# Mutating a nanobody against the lactose-specific EIIA component

The nanobody in this study covered a mostly helical surface on the lactose-specific EIIA component of the PTS system from Bacillota. One helical stretch near the target's N-terminus offered hydrophobic side chains among several acidic ones, and a more polar stretch from later in the chain lay alongside. All structures and binding outcomes described here were computed, and none was measured.

Target sequence: MTREELELTTIEIVAFAGDARSKYLGALEAANKGDFNKAEELIEEGNECIQEAHKTQTSMIQAEAAGEKIDVGFLVVHAQDHLMTVMLLRDLVKNFINLYKKCN

Starting nanobody: ELQLVESGGGLVQAGGSLTVSCAASGFTVSTSTMGWSRQAPGKERELVAGIASPGFTYYADTVKGRFTISRDNAKNTLYLQMNSLKPEDTAMYYCARRVAIKIGPPPLPFYWGQGTQVTVSG

Modelled complex:
Amino acid sequence: MTREELELTTIEIVAFAGDARSKYLGALEAANKGDFNKAEELIEEGNECIQEAHKTQTSMIQAEAAGEKIDVGFLVVHAQDHLMTVMLLRDLVKNFINLYKKCN
Amino acid sequence: ELQLVESGGGLVQAGGSLTVSCAASGFTVSTSTMGWSRQAPGKERELVAGIASPGFTYYADTVKGRFTISRDNAKNTLYLQMNSLKPEDTAMYYCARRVAIKIGPPPLPFYWGQGTQVTVSG
């Protein structure tokens, strides 16, 4: 991959991961206010965003495995940090919503 | 048909300002990951600014604080505002985009415009 292709690809991962994070945090806010239908809608939207980020990451991994050189810089590391932290948030979001349900 | 048309380049004095534009057709700028790259004579092309949804922006260290990327969704146009220009900013400036694919085949190729020349003298 060229430098610019890699940089635009990592910017896209950060963007989709950021969108997913905003949706999951919005879902927690909606659940805190008792709007559990809105929370589920936001979770579904977040899941779609994280699928796009993960697909983009997978294409980079496949390119490297096929012998392409991937110049790992701080932008690539930043993209991975965003994706990994939001994947953890995705795994926990249902548990947080269940806690809000028990508090009512 | 997908098109990217850069404009707004020209000759400017050091310390001056210039805005370059990228008119897009065949896709929606607001839903695309886009950026501005530049290529100076004898140098490799480098990404200087990027923008993605919902509002993430990226700037190379060499332009941070001086350049601002933005987009006008009604005009489907990407902008780069360049302030405090230096002779080192002299380059051909290219608009580029990546399309996010929700489902399906390998990543689409990146699309580059024809470029617009920015020359900073003095």

Residues are numbered sequentially along each chain, without an antibody numbering scheme. In the starting model, Thr33 of CDR1 packed against target Leu8 and hydrogen-bonded to Glu12. In CDR2, Pro54 rested on target Asp19, Phe56 on Ile11 and Val14, and Tyr58 on Ile11. From CDR3, Arg98 formed a salt bridge with target Glu12, while Phe110 lay against Glu5 and Leu8. The framework also took part, with Arg45 and Trp112 meeting target Glu4, and Leu47 meeting Glu7 and Leu8. Each trial was made from the best design so far, called the baseline, and compared with it.

Trial 1. Ser53Arg left predicted affinity about the same. The serine in CDR2 had only grazed target Ala15, and the arginine brushed Ala15 and Phe16. Although the surface is acidic, the new positive charge found no partner in this model, and the mutation was not kept.

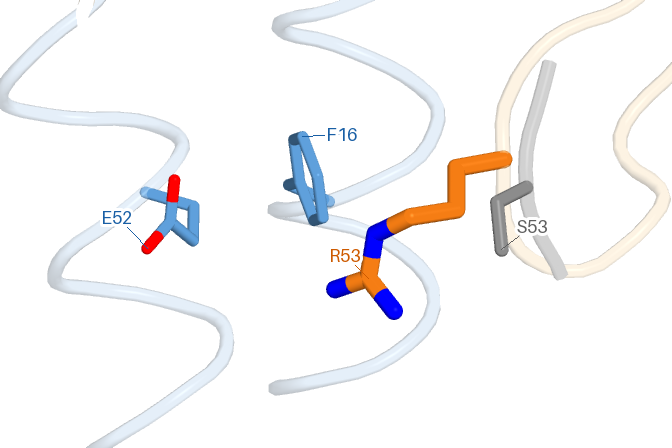
Ser53Arg near target Phe16 and Glu52, with the old side chain in gray, the new one in orange and target residues in blue. Each close-up shows one of several predicted models, with close polar atoms joined by dashes; some don't hold up in repeat predictions, and the text doesn't count them.

Trial 2. Tyr58Val was predicted to be harmless, but brought no gain. Valine packed against target Ile11 as tyrosine had, and binder Phe110 picked up a contact with target Glu4. Covering Ile11 apparently did not require a ring at this position. The baseline kept its tyrosine.

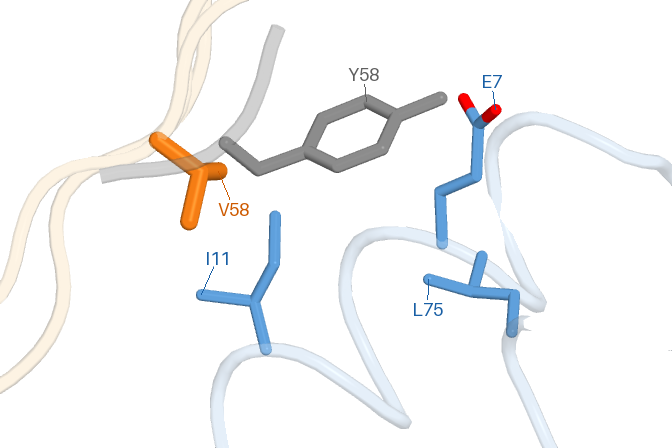
Tyr58Val with target Glu7, Ile11 and Leu75.

Trial 3. Ile103Leu made no appreciable difference to the prediction. Neither side chain at this CDR3 position stayed in contact with the target, so the exchange had little to act on, and it was set aside.

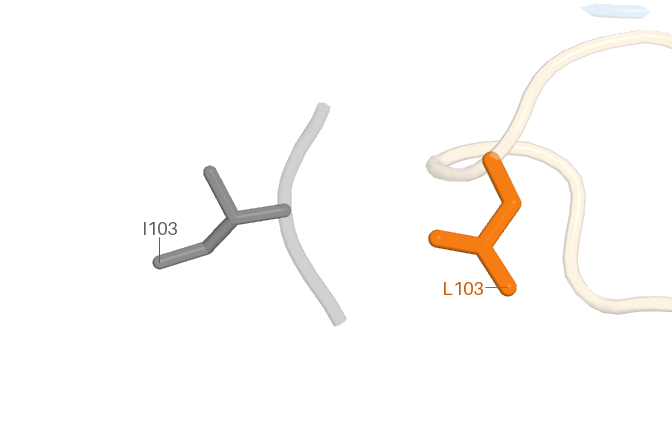
Ile103Leu, with no target residue near enough to be drawn.

Trial 4. With Phe56Ile, predicted affinity fell. The phenylalanine had covered target Ile11 and Val14, and after its replacement the nanobody could not be placed reliably. Isoleucine is also hydrophobic, which suggests that the reach or flat shape of the ring mattered. Phe56 stayed.

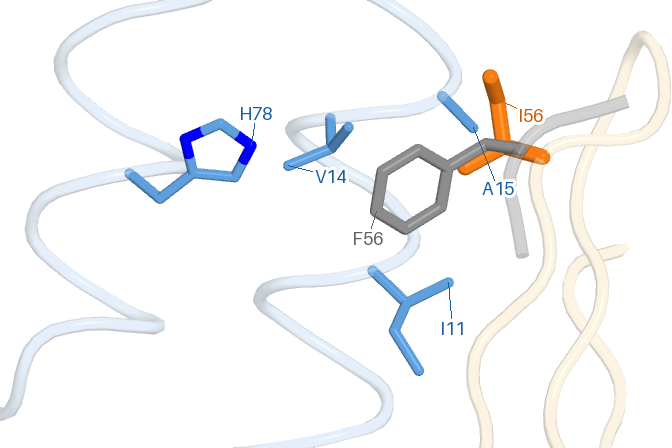
Phe56Ile with target Ile11, Val14, Ala15 and His78.

Trial 5. Gly35Tyr/Pro54Tyr was computed to be unfavorable and was dropped. Gly35 in CDR1 had been just within reach of target Leu8, and Pro54 had sat against target Asp19. The variant gave no trustworthy binding geometry. One or both bulky rings may have lacked room, but their effects could not be separated.

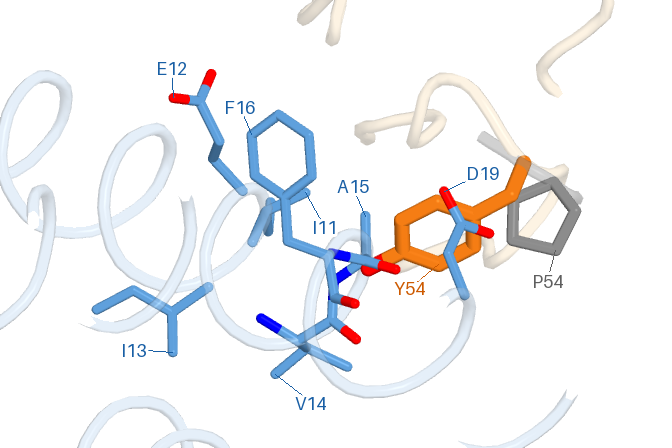
Pro54Tyr, overlaid on the baseline pose, near target Ala15, Phe16 and Asp19.

Trial 6. Phe56Thr/Arg98Gly came out behind in the prediction. It removed the ring covering target Ile11 and Val14, along with an arginine that had packed against target Leu8 and Thr9, hydrogen-bonded to Thr9 and paired with Glu12. The resulting complex was too uncertain to interpret. Shortening two interface side chains plausibly cost too much contact, and neither mutation was kept.

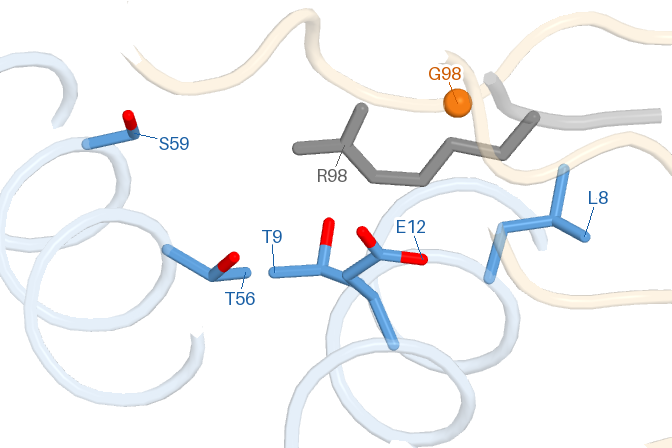
Arg98Gly with target Leu8, Thr9 and Glu12.

Trial 7. Thr33Val/Arg98His was predicted to be harmful, and no dependable pose emerged. Both original residues had engaged target Glu12. Valine resembles threonine in shape but lacks its hydroxyl, while histidine is shorter than arginine and usually uncharged. The pair may therefore have left the glutamate without partners. The baseline was unchanged.

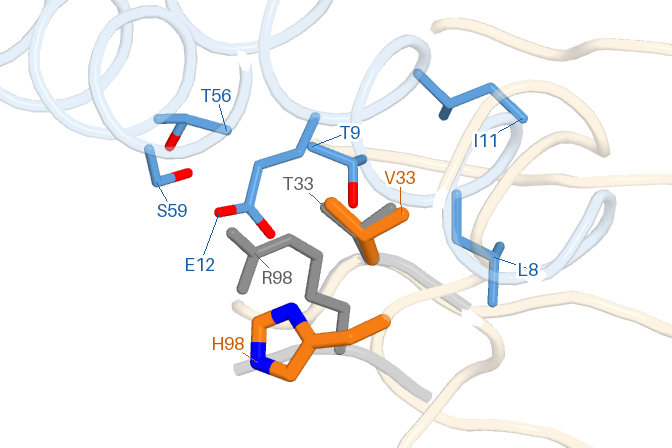
Thr33Val/Arg98His, overlaid on the baseline pose, with target Leu8, Thr9, Ile11 and Glu12.

Trial 8. Predicted affinity decreased with Arg98Phe/Lys102Glu, which was also discarded. Phenylalanine could not reproduce the arginine's polar bonds to target Thr9 and Glu12. Lys102 in CDR3 had made no lasting contact, but reversing its charge could have added repulsion from the acidic surface. With the variant's placement uncertain, either explanation remained possible.

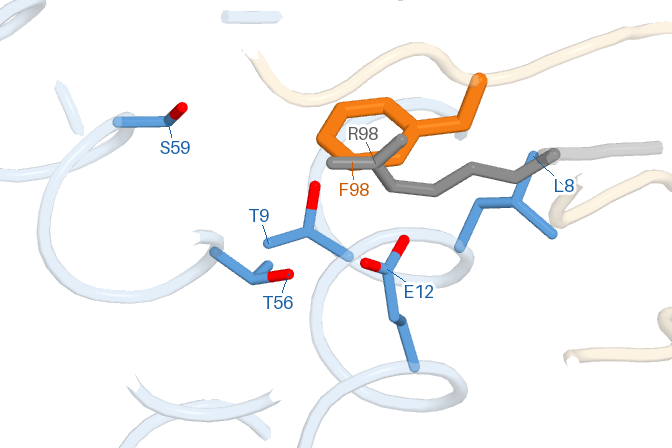
Arg98Phe with target Leu8, Thr9 and Glu12.

Trial 9. With Ala100Arg, predicted affinity rose. The alanine in CDR3 had made no consistent contact. Arginine packed against target Glu12, Phe16 and Glu52, formed salt bridges with both glutamates and hydrogen-bonded to Thr56. Its length and positive charge appeared well suited to linking acidic groups on the two helical stretches. This variant became the baseline.

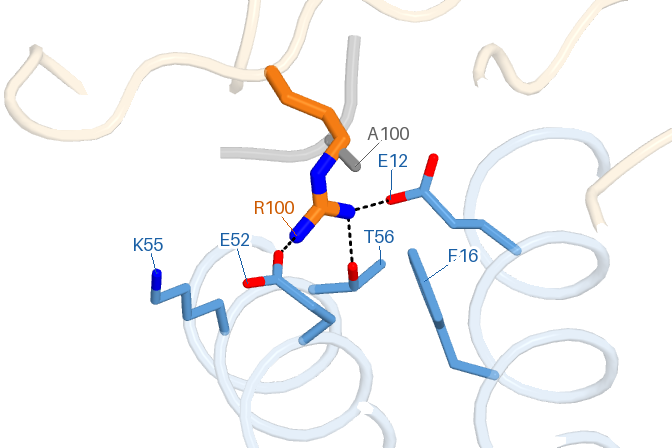
Ala100Arg among target Glu12, Phe16, Glu52, Lys55 and Thr56.

Trial 10. Pro54Asn/Arg97Gly came out far ahead in the prediction. Where proline had simply leaned on target Asp19, the asparagine hydrogen-bonded to Asp19 and the backbone of Ala15, and also packed against Ala15. Arg97 had only skimmed target Leu8, and glycine made no stable contact. Further along CDR3, however, Lys102 gained a backbone hydrogen bond to target Lys55, and Pro105 settled against Thr58 and Ser59. The small, flexible glycine may have let the loop seat differently. Binder Ser37 and Arg45 lost contacts with target Glu4, and binder Arg98 lost its packing against Glu12. Both mutations were carried forward, with their separate contributions unknown.

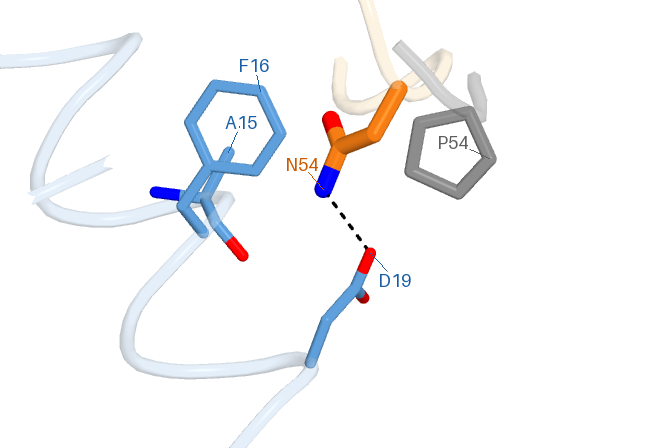
Pro54Asn with target Ala15, Phe16 and Asp19.

Trial 11. Ala52Leu/Arg100Tyr/Phe110Lys was computed to be strongly unfavorable. Tyr100 offered a hydrogen bond to target Glu12 in place of the arginine's salt bridges to Glu12 and Glu52 and its hydrogen bonds to Thr56 and the Glu52 backbone. Lys110 scarcely reached target Glu5, whereas phenylalanine had covered Glu5 and Leu8. In CDR2, Leu52 made fuller contact than alanine had, meeting target Ile11, Glu12 and Phe16, but binder Asn54 lost its hold on Ala15. The losses apparently outweighed the added packing, although no single mutation could be blamed. None was kept.

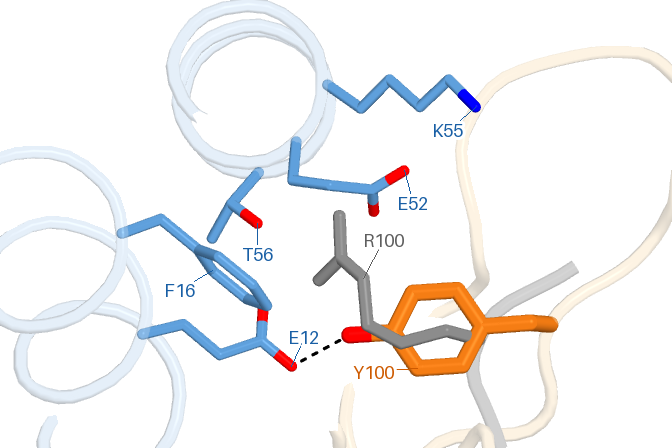
Arg100Tyr with target Glu12, Phe16, Glu52 and Thr56.

Trial 12. Tyr58Asn/Leu108Phe finished about level with the baseline in the prediction and was not adopted. Asn58 still lay against target Ile11, another sign of a tolerant position. In CDR3, Leu108 had touched target Met1, Ser59 and Met60, whereas phenylalanine met Lys55. Binder Pro106 took over the contacts of Pro105, Lys102 lost its backbone hydrogen bond, and Arg45 gained a salt bridge with target Glu4. These exchanges seemed roughly to cancel.

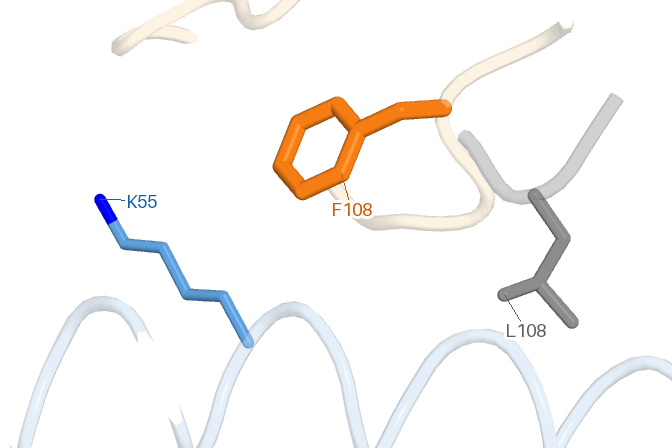
Leu108Phe beside target Lys55.

Trial 13. With Gly97Arg/Leu108Phe, predicted affinity fell sharply. The nanobody shifted, and neither new side chain held a contact with the target. Binder Arg100 lost its hydrogen bond to target Thr56, as did Lys102 with Lys55. Because Leu108Phe had been tolerated in trial 12, the return of Arg97 was the likelier cause, though it was not tested alone. Its effect was presumably indirect, through the shape of CDR3. The baseline retained Gly97 and Leu108.

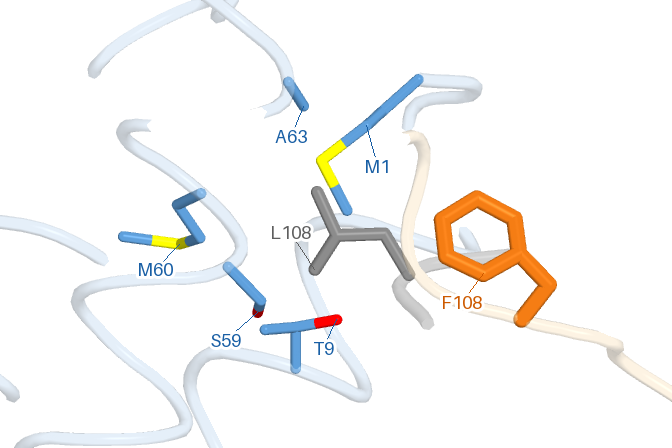
Leu108Phe with target Met1, Thr9, Ser59, Met60 and Ala63.

Trial 14. Pro105Ser/Phe110Asn was predicted to be harmful. Serine gave up the proline's packing against target Thr58 and Ser59, while Asn110 still touched target Glu5 but no longer covered Leu8. The pose moved, and binder Lys102 and Pro106 lost contacts around target Lys55. A less rigid loop, poorer hydrophobic cover or both could account for the result. The pair was dropped.

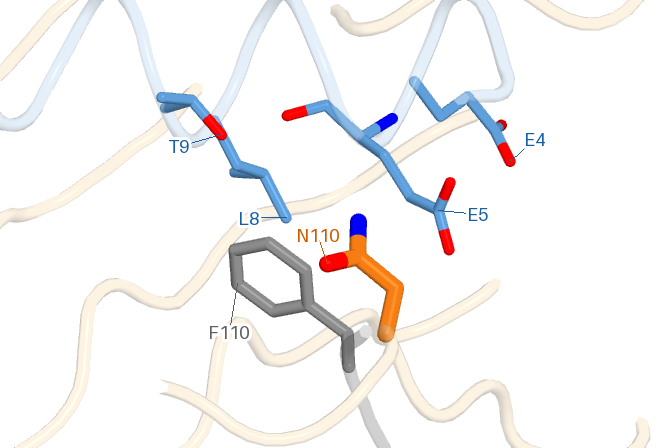
Phe110Asn with target Glu4, Glu5, Leu8 and Thr9.

Trial 15. Ser53Arg/Tyr58Trp/Arg98Met was computed to be favorable. Unlike in trial 1, Arg53 formed salt bridges with target Glu12 and Glu52, and it packed against Phe16, which serine had only brushed. Met98 gave up the arginine's polar bonds but lay along target Leu8, Thr9 and Glu12, and Trp58 maintained the contact with Ile11. Binder Arg45 gained a salt bridge with target Glu4, and Phe110 reached Met1. Meanwhile, binder Arg100 lost its bridge to Glu52, and Asn54 its bond to Asp19. Arg53 may have inherited the charge-pairing role of Arg98, illustrating how a mutation's value can depend on its neighbors. All three mutations entered the baseline together.

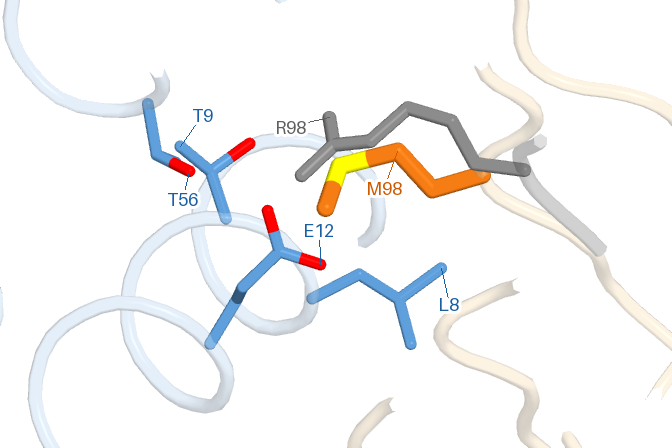
Arg98Met with target Leu8, Thr9, Glu12 and Thr56.

Trial 16. With Phe56His/Pro109Lys, predicted affinity increased. Phenylalanine had covered target Ile11, Val14 and Ala15, whereas histidine packed against Ala15 and Asp19 and hydrogen-bonded to the aspartate. Binder Asn54 also recovered its bond to Asp19. Unlike the isoleucine and threonine tried earlier, histidine preserves a flat ring, and its nitrogens can engage a carboxylate. Position 109 in CDR3 made no persistent contact before or after, so the contacts pointed to His56, although the lysine could have helped through charge or loop shape. Both were kept.

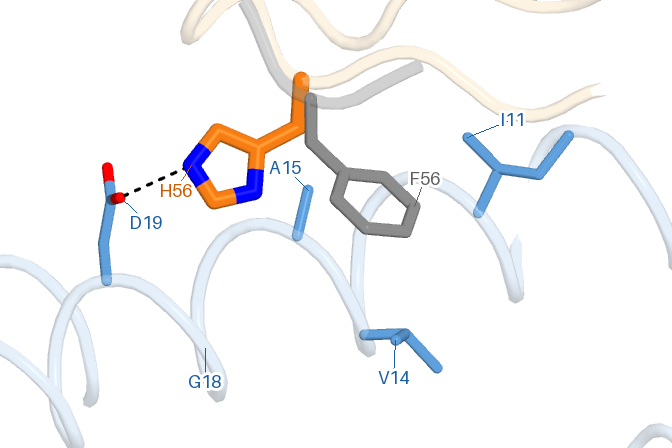
Phe56His with target Ile11, Val14, Ala15 and Asp19.

The best design overall came from trial 16 and carried Ser53Arg/Pro54Asn/Phe56His/Tyr58Trp/Arg97Gly/Arg98Met/Ala100Arg/Pro109Lys. It came out far ahead of the starting nanobody in the prediction, and its interface was modelled with confidence.

Final nanobody: ELQLVESGGGLVQAGGSLTVSCAASGFTVSTSTMGWSRQAPGKERELVAGIARNGHTWYADTVKGRFTISRDNAKNTLYLQMNSLKPEDTAMYYCAGMVRIKIGPPPLKFYWGQGTQVTVSG

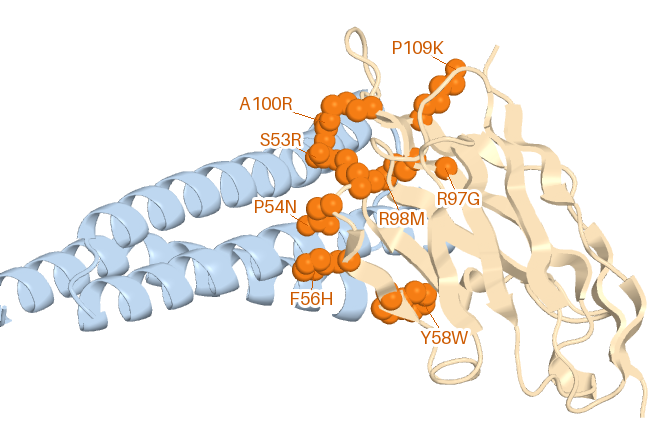
The whole final complex, with the target in pale blue, the nanobody in pale orange and the side chains that differ from the start as orange spheres.

Against this target, the predictions favored long, positively charged side chains at binder positions 53 and 100, facing target Glu12 and Glu52. Near target Ala15 and Asp19 they favored hydrogen-bond donors, with a compact asparagine at binder position 54 and a polar ring at 56. Target Leu8 was covered by binder Thr33, Leu47, Phe110 and a long, flexible side chain at 98, where methionine served in the company of Arg53. Framework Ser37, Arg45 and Trp112 surrounded target Glu4. Glycine at binder position 97 appeared to help CDR3 settle, while position 58 accepted varied side chains against target Ile11.

The predictions disfavored isoleucine at binder position 56. They also weighed against restoring Arg97, putting tyrosines at 35 and 54, removing the hydroxyl of Thr33, placing glycine or a ring at 98, exchanging Arg100 for tyrosine and making position 110 polar. Those mutations were tried only in combinations, so each of these warnings is less certain on its own.